The target is a pyrimidine/purine nucleoside phosphorylase from an unclassified member of the Nitrosomonadales.

Its sequence is: MSDRIVNVSVGKKANVFFDGKCVSHSVYFPDGSRKTVGVIMPGSQLTFNVGAPELMEISSGECSVKIAGEPAFKTYAAGSSFRVAENSSFEIHAGKEAVNYVCSFG

The site is a group of beta strands and their adjoining loops, approached by a helical minibinder of 79 residues.

The binder starts as: DRELARELAEIFAEAGMSKAQIVEFFRKMQRQGSGHSPHPKYLRKAFNGNDDAVRRFLRLHLKEGWEALQAFAEWVEAQ

Predicted starting complex, target first:
């Protein structure tokens, strides 16, 4: 799989969350769907309370994630992914390097 | 986008939100990371329990993304 997303438009303005610890851009596909491509800064420990169900695909770095309703943190490295149910939450701890991800909704 | 701005203005008016409340809502959502994927329970509180406004806002966010909606807040603040 290529390290590139192709045939998309990109929102020029970044989403800057948690005082800069999480930064992402929306990408829009020809079929009308939207994903975000983002980064979580090294060592960050962030809690996301989410509405839409989502798939978080880790593209680089390593993190530990605890999804609401699951008993423990699990480690996710580049090439791995996790799903979060609608109206739920997850806590993500970035390792020593920045964690890059692609998030799909729905 | 004039259509997006019009729809947002209608949502916030339906929820009874002032200019100051709209600006603070966007700032808080951004700081807390809720702009990534807004949770209905947080929106319901901000929108004074107006479930229709919550549903309409969530639909816009899913389609347009946070940065597009935040542009509206910047415009409101500049008035």
């Amino acid at each position: 799989m290529s390290d590139r997303i192709v045939n998309v438009s990109v929102g020029k303005k970044a989403n800057v969350f948690f005082d800069g610890k999480c930064v992402s851009h929306s990408v829009y596909f020809p079929d009308g769907s939207r994903k975000t491509v983002g980064v979580i800064m090294p060592g960050s420990q962030l809690t996301f309370n989410v509405g839409a169900p989502e798939l978080m695909e880790i593209s680089s770095g390593e993190c530990s994630v605890k999804i609401a309703g699951e008993p423990a943190f699990k480690t996710y490295a580049a090439g791995s992914s996790f799903r979060v149910a609608e109206n739920s939450s997850f806590e993500i701890h970035a390792g020593k390097e920045a964690v890059n991800y692609v998030c799909s909704f729905g | 986008d004039r259509e997006l701005a019009r729809e947002l203005a209608e949502i916030f008016a339906e929820a009874g939100m002032s200019k100051a409340q709209i600006v603070e809502f966007f700032r808080k959502m951004q700081r807390q990371g809720s702009g990534h994927s807004p949770h209905p329970k947080y929106l319901r509180k901000a929108f004074n329990g107006n479930d229709d406004a919550v549903r309409r806002f969530l639909r816009l966010h899913l389609k347009e993304g946070w940065e597009a909606l935040q542009a509206f807040a910047e415009w409101v603040e500049a008035q």

Binder H36 sits among target F17, F48, E54, C103 and F105, and the loop that follows it runs past target V50 and G51. The binder's second helix meets target V16 and F18, while its fourth and fifth reach target K13, N15, Y28 and R34. Every structure and binding effect here is computed, and nothing has been measured. Each variant is built on the baseline, meaning the best design so far.

Binder K63 grazes target Y28 and R34. Binder E67 lies against target K13 and hydrogen-bonds to N15, S26 and Y28, while binder E74 forms a salt bridge with that same lysine. With K63H/E67W/E74D, is it true that the binder no longer binds as well?

No, predicted binding is about the same, and the baseline stays. H63 remains peripheral, and D74 keeps the salt bridge. W67 gives up the side-chain hydrogen bonds to target N15 and S26, keeps one to Y28, and rests against G11, K13 and Y28. Binder L62 loses its packing with target F105. The added aromatic surface may offset these losses.

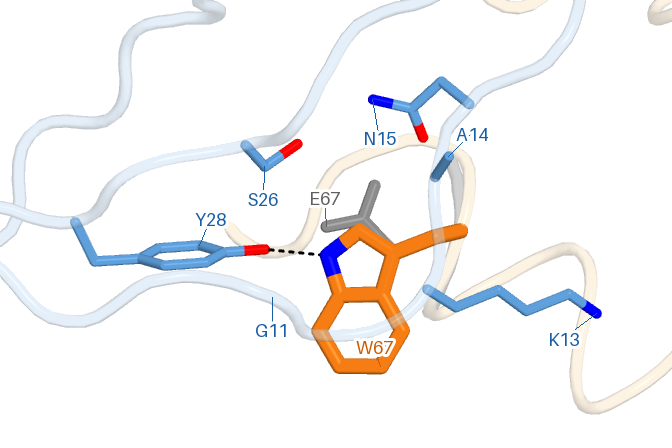
E67W is shown near target K13, N15, S26 and Y28, with the old side chain gray, the new one orange and target residues blue. The close-ups each come from a single predicted structure, whose polar contacts are dashed; the text counts only contacts that most of the models share.

Binder K63, in the fourth helix, only skims target Y28 and R34. Would K63Q alone boost affinity?

No, predicted affinity goes down, and the lysine stays. Glutamine skims the same residues, so the contacts do not explain the loss.

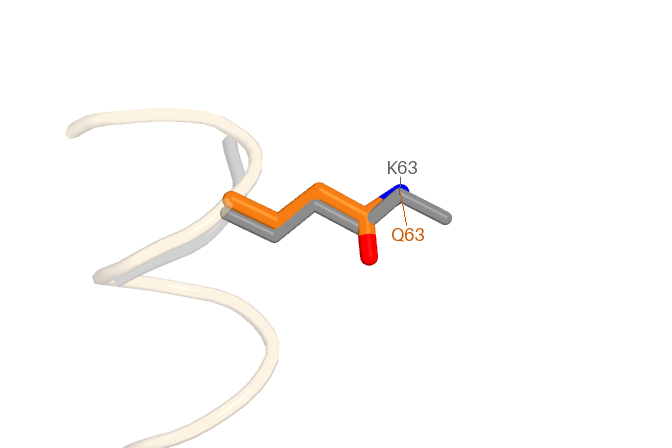
K63Q is shown, with no target residue near enough to be drawn.

Binder L62 rests on target F105 and hydrogen-bonds through its backbone to target R34. Its neighbor K63 makes little contact, and Q70, in the binder's fifth helix, just reaches target K13. Which way does binding move with L62Y/K63W/Q70M?

Upward: predicted binding improves, and this variant becomes the baseline. Y62 keeps the leucine's contacts, W63 settles on target G32, and M70 lies against target K13, although binder Q30 stops packing against target V16. Glycine leaves backbone exposed for a flat ring to cover, and methionine suits the hydrocarbon stem of lysine. Either could help, but no single substitution can be credited.

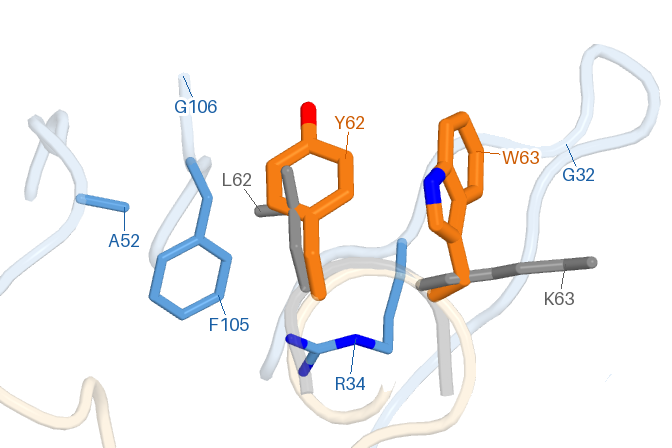
L62Y and K63W are shown with target G32, R34, A52, F105 and G106.

Binder S37, in the loop, touches target V50 and hydrogen-bonds to the backbone of target G51 and A52. True or false: with S37I, the binder binds less well than the baseline?

True, it is predicted to bind far less well, and no reliable placement on the target emerges. Isoleucine's side chain cannot form hydrogen bonds, so it probably leaves the target's polar backbone groups without a partner.

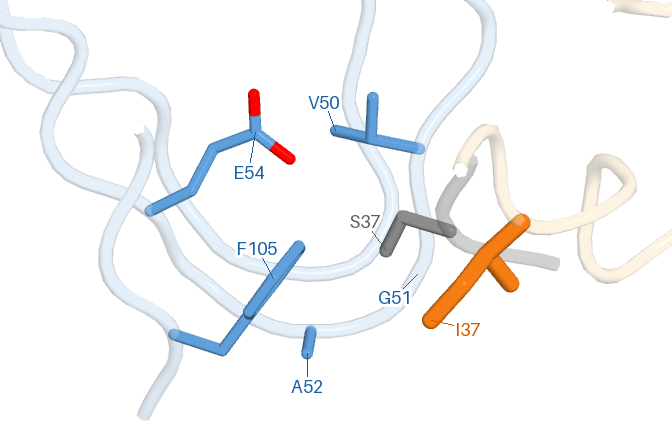
S37I is laid onto the baseline pose beside target V50, G51 and A52.

Would S37M, which puts a flexible, unbranched side chain where that serine meets target G51 and A52, raise affinity?

No, computed affinity falls steeply, and the binding pose is uncertain. Since methionine fares like isoleucine, lost polarity is a likelier common cause than branching.

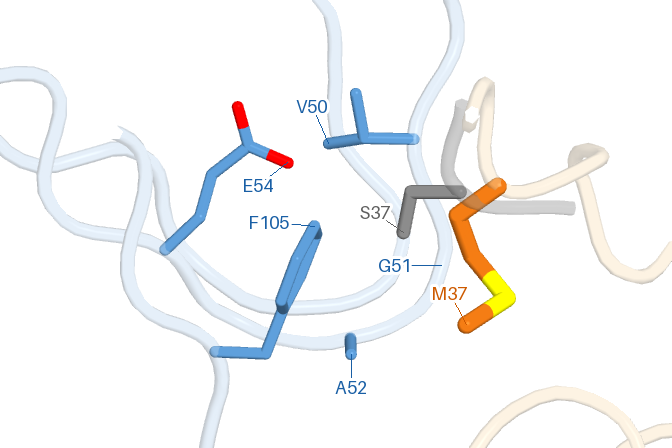
S37M is overlaid on the baseline pose near target G51, A52 and E54.

Binder Q30 hydrogen-bonds to the backbone of target V16 and F18, binder P38 brushes target G51, and the backbone of binder H61 bonds to target R34. In which direction, if any, does Q30D/P38H/H61Y shift binding?

Sharply downward in the prediction, with no trustworthy complex to inspect. Aspartate may be too short to replace the glutamine, or the loop may loosen without proline, but these effects cannot be separated.

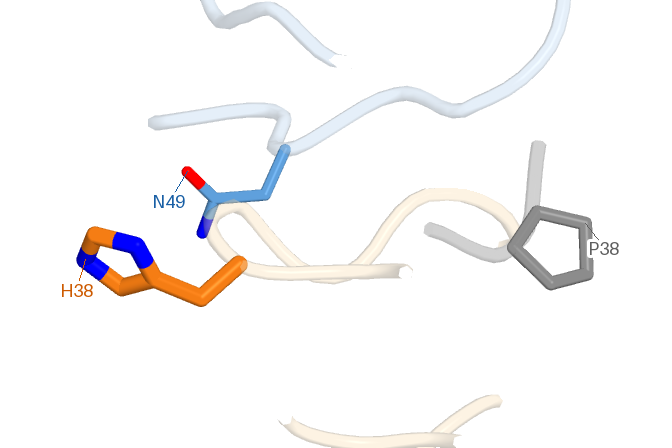
P38H is laid onto the baseline pose next to target N49.

Binder S37 bonds to target G51 and A52, and binder E74 pairs with target K13. G65, linking the binder's last two helices, lightly touches target S26, Y28 and R34. Does S37T/G65V/E74R leave the binder weaker than the baseline?

Yes, modelled binding is far weaker, and the pose is unresolved. Threonine keeps a hydroxyl but adds a methyl group, valine restricts a turn that glycine leaves flexible, and arginine brings positive charge toward a lysine. Any of these could be responsible.

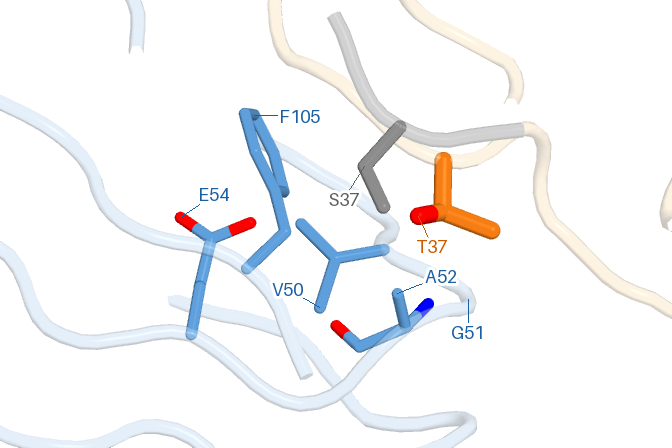
S37T is overlaid on the baseline pose by target V50, G51 and A52.

Binder Q32 sits at the fringe of target F18 and T47, and binder P38 at that of target G51. Binder Y62 engages target R34 and F105. Would Q32Y/P38A/Y62L strengthen binding?

No, expected affinity drops a long way, and the binder has no clear position. Leucine already served at position 62 in the starting design, so suspicion leans toward the bulkier residue at 32 or the missing proline, though neither is tested alone.

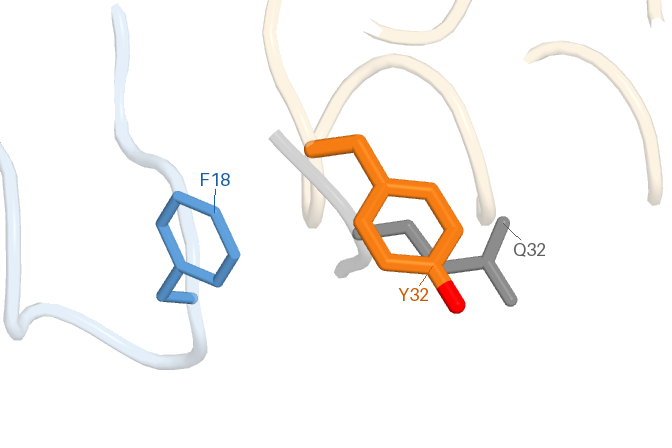
Q32Y is laid onto the baseline pose beside target F18.

Binder Q32 has only glancing contact with the target, whereas binder P40 rests on target N87 and binder W63 covers target G32. Where does Q32P/P40S/W63H take binding?

Far downward, according to the prediction, which yields no dependable pose. Proline lacks the backbone NH that a helix uses for hydrogen bonding, so it may distort the binder's second helix. The changes at 40 and 63 could also cost packing.

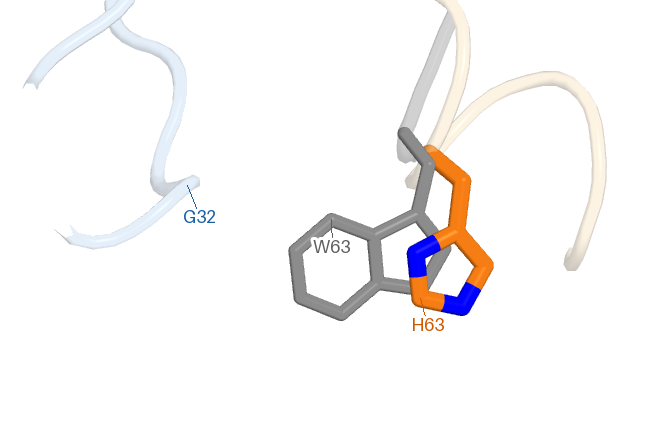
W63H is overlaid on the baseline pose at target G32.

Binder Q30 holds the backbone of target V16 and F18, binder Q32 skirts target F18 and T47, and binder E74 bridges to target K13. True or false: Q30M/Q32Y/E74D falls short of the baseline?

True, predicted binding is much poorer, and the new contacts are too uncertain to read. E74D appeared earlier in a variant that held level, which points tentatively to the second helix, where methionine cannot supply glutamine's side-chain hydrogen bond.

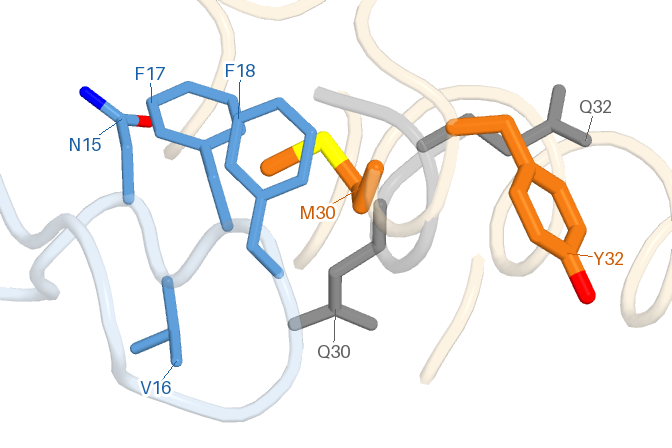
Q30M and Q32Y are shown with target N15, V16, F17 and F18.

Binder E64, at the end of the fourth helix, hydrogen-bonds through its backbone to target Y28. Would E64N increase affinity?

Yes, predicted affinity goes up, and E64N joins the baseline. Asparagine keeps the backbone bond, and elsewhere binder Q30 regains its packing against target V16. Removing a negative charge from a helix's C-terminal end may favor the local shape, but the contacts at 64 do not themselves explain the gain.

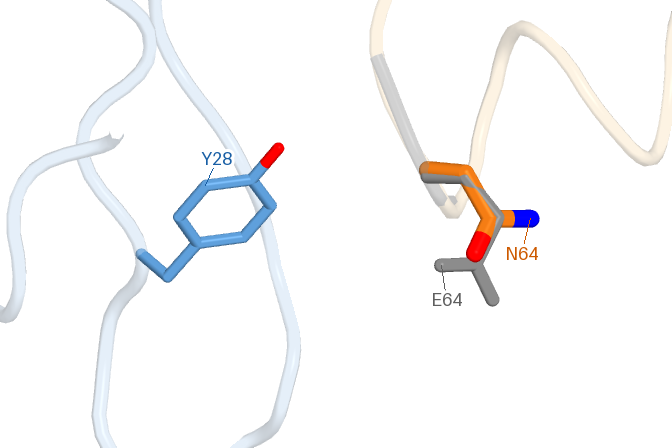
E64N is shown beside target Y28.

Binder Q30 meets target V16 and F18, and binder W63 lies on target G32. Binder E67 leans on target K13 while bonding to N15, S26 and Y28. Which way does binding go with Q30R/W63R/E67D?

Steeply downward in the computation, without a credible bound arrangement. Aspartate keeps the charge at 67 but may not reach the same partners, and the arginines add positive charge near a surface that already carries target K13 and R34.

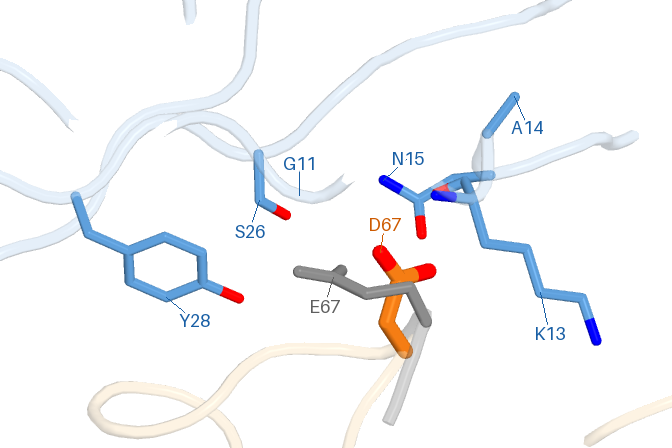
E67D is shown among target K13, N15, S26 and Y28.

Binder S37 bonds to the backbone of target G51 and A52, and binder P40 sits against target N87. Binder Y62 packs with target F105 and, in this baseline, also bonds to its backbone. Is it true that S37N/P40Y/Y62M binds less well?

No, it is predicted to bind about as well, so the baseline is unchanged. N37 keeps serine's hydrogen bonds, adds one to target E54, and extends its packing to target G51, A52 and F105. Position 37 therefore seems able to take a larger side chain with suitable polar groups. Losses may cancel that benefit: Y40 hardly reaches target N87, and M62 still touches target F105 but lacks the bond to its backbone. Binder H39 also loses its bond to target N87, and binder Q30 and Y42 lose packing against target V16 and N49, respectively.

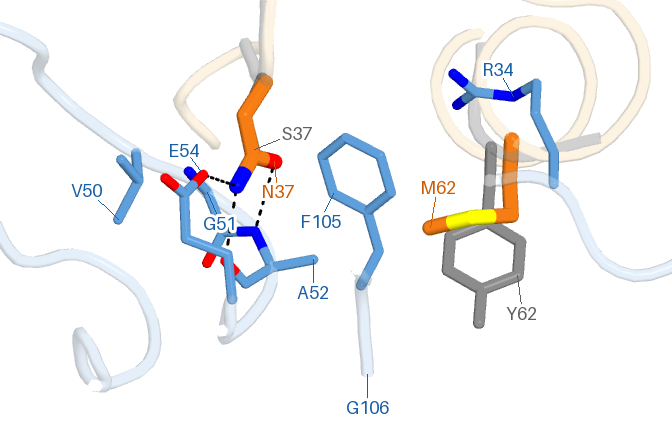
S37N and Y62M are shown with target R34, G51, A52, E54 and F105.

Binder Q30 rests against target V16, while binder S37 bonds to target G51 and A52 and binder P38 grazes that glycine. Would Q30F/S37M/P38S improve affinity?

No, modelled affinity is far lower, and no convincing pose appears. S37M alone had a similar effect on the previous baseline, so it may be enough to explain this result.

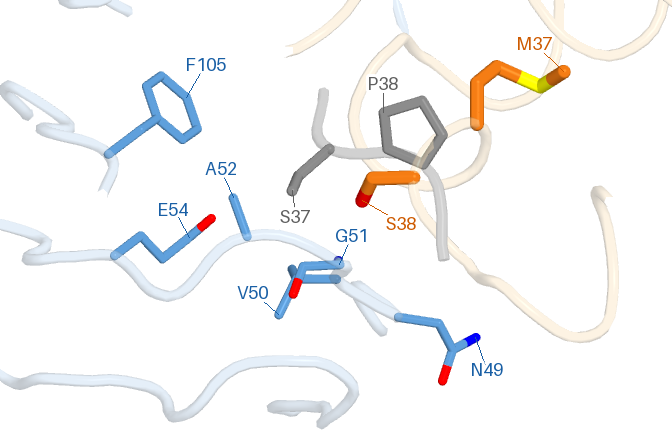
S37M and P38S are laid onto the baseline pose near target N49, V50, G51 and A52.

Binder Q32 is at the edge of target F18 and T47, binder W63 covers target G32, and binder M70 lies along target K13. In what direction does Q32L/W63Y/M70W move binding?

Downward, by a large predicted margin, with the binder's placement in doubt. Tryptophan may be too bulky for the space that flexible methionine fills, but the other substitutions could matter just as much.

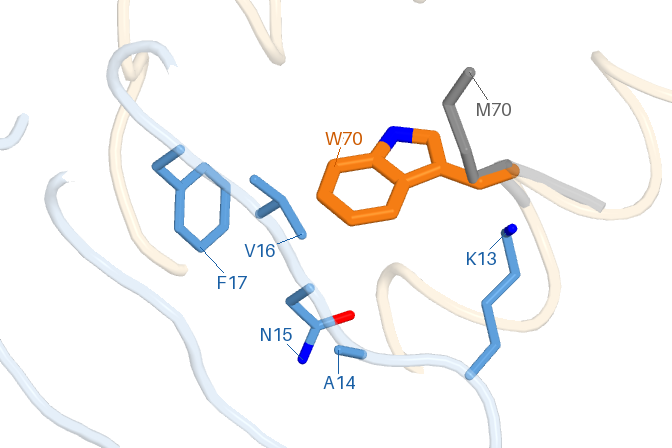
M70W is shown with target K13, A14, N15, V16 and F17.

Binder Q32 and G33, where the second helix gives way to the loop, both brush target F18, and the glycine also skims target F17 and F48. The backbone of binder N64 bonds to target Y28. With Q32N/G33V/N64E, does the binder lose ground?

Yes, predicted binding deteriorates greatly, and the complex is poorly defined. N64E undoes a favorable substitution, but earlier baselines carried that glutamate, so it is unlikely to be the whole cause. Valine may crowd the target's aromatic rings or resist a bend that glycine allows.

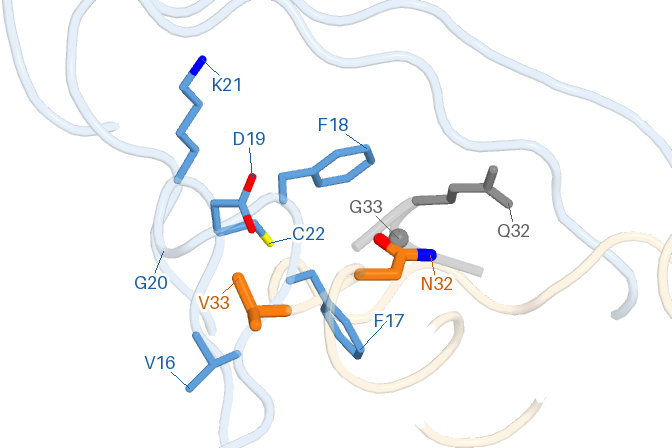
G33V and Q32N are overlaid on the baseline pose by target V16, F17, F18 and D19.

Binder S37 lies against target V50 and bonds to the backbone of target G51 and A52. Which way does binding change with the compact side chain of S37V?

Downward: computed binding is far worse, again with no reliable pose. Valine is close to asparagine in size but has no polar group, which supports the inference that this position depends on side-chain hydrogen bonding.

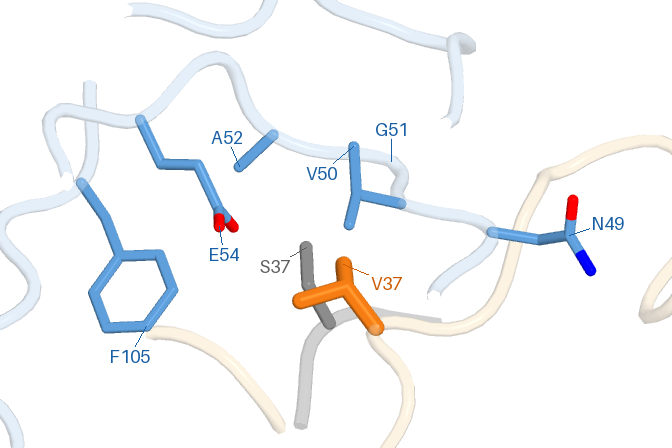
S37V is laid onto the baseline pose beside target V50, G51, A52 and E54.

The best design overall carries L62Y/K63W/E64N/Q70M. It is predicted to bind better than the starting design, and its interface is modelled with confidence.

Its sequence is: DRELARELAEIFAEAGMSKAQIVEFFRKMQRQGSGHSPHPKYLRKAFNGNDDAVRRFLRLHYWNGWEALMAFAEWVEAQ

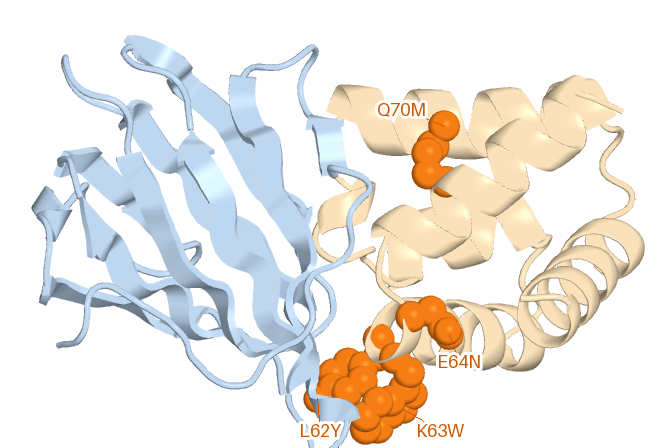
The whole final complex is shown with the target pale blue, the binder pale orange and side chains that differ from the start as orange spheres.

So what does this target want from a binder?

The predictions favor a loop that places H36 in the largely aromatic pocket around target E54, followed by a compact hydrogen-bonding side chain at 37 facing target G51 and A52. Serine serves there, and asparagine appears tolerated. Binder H39, P40 and Y42 cover target N49, V50 and N87, binder Q30 meets target V16 and F18, and binder W66 rests on target N15 and F17. Of these, H36, H39, Y42 and W66 are never varied, so their importance is inferred from contacts alone.

On the binder's last two helices, the predictions favor aromatic residues at 62 and 63 together with methionine at 70, and asparagine over glutamate at 64. Binder E67 reaches target S26 and Y28, though tryptophan there holds level in one combination, and an acidic residue at 74 complements target K13.

The clearest thing to avoid is an aliphatic residue or methionine at binder position 37, and glutamine at 63 is also disfavored. Every variant that alters binder Q30, Q32, G33, P38 or G65 is predicted to bind far worse, but always alongside other substitutions, so those positions call for caution without any one being shown to be essential.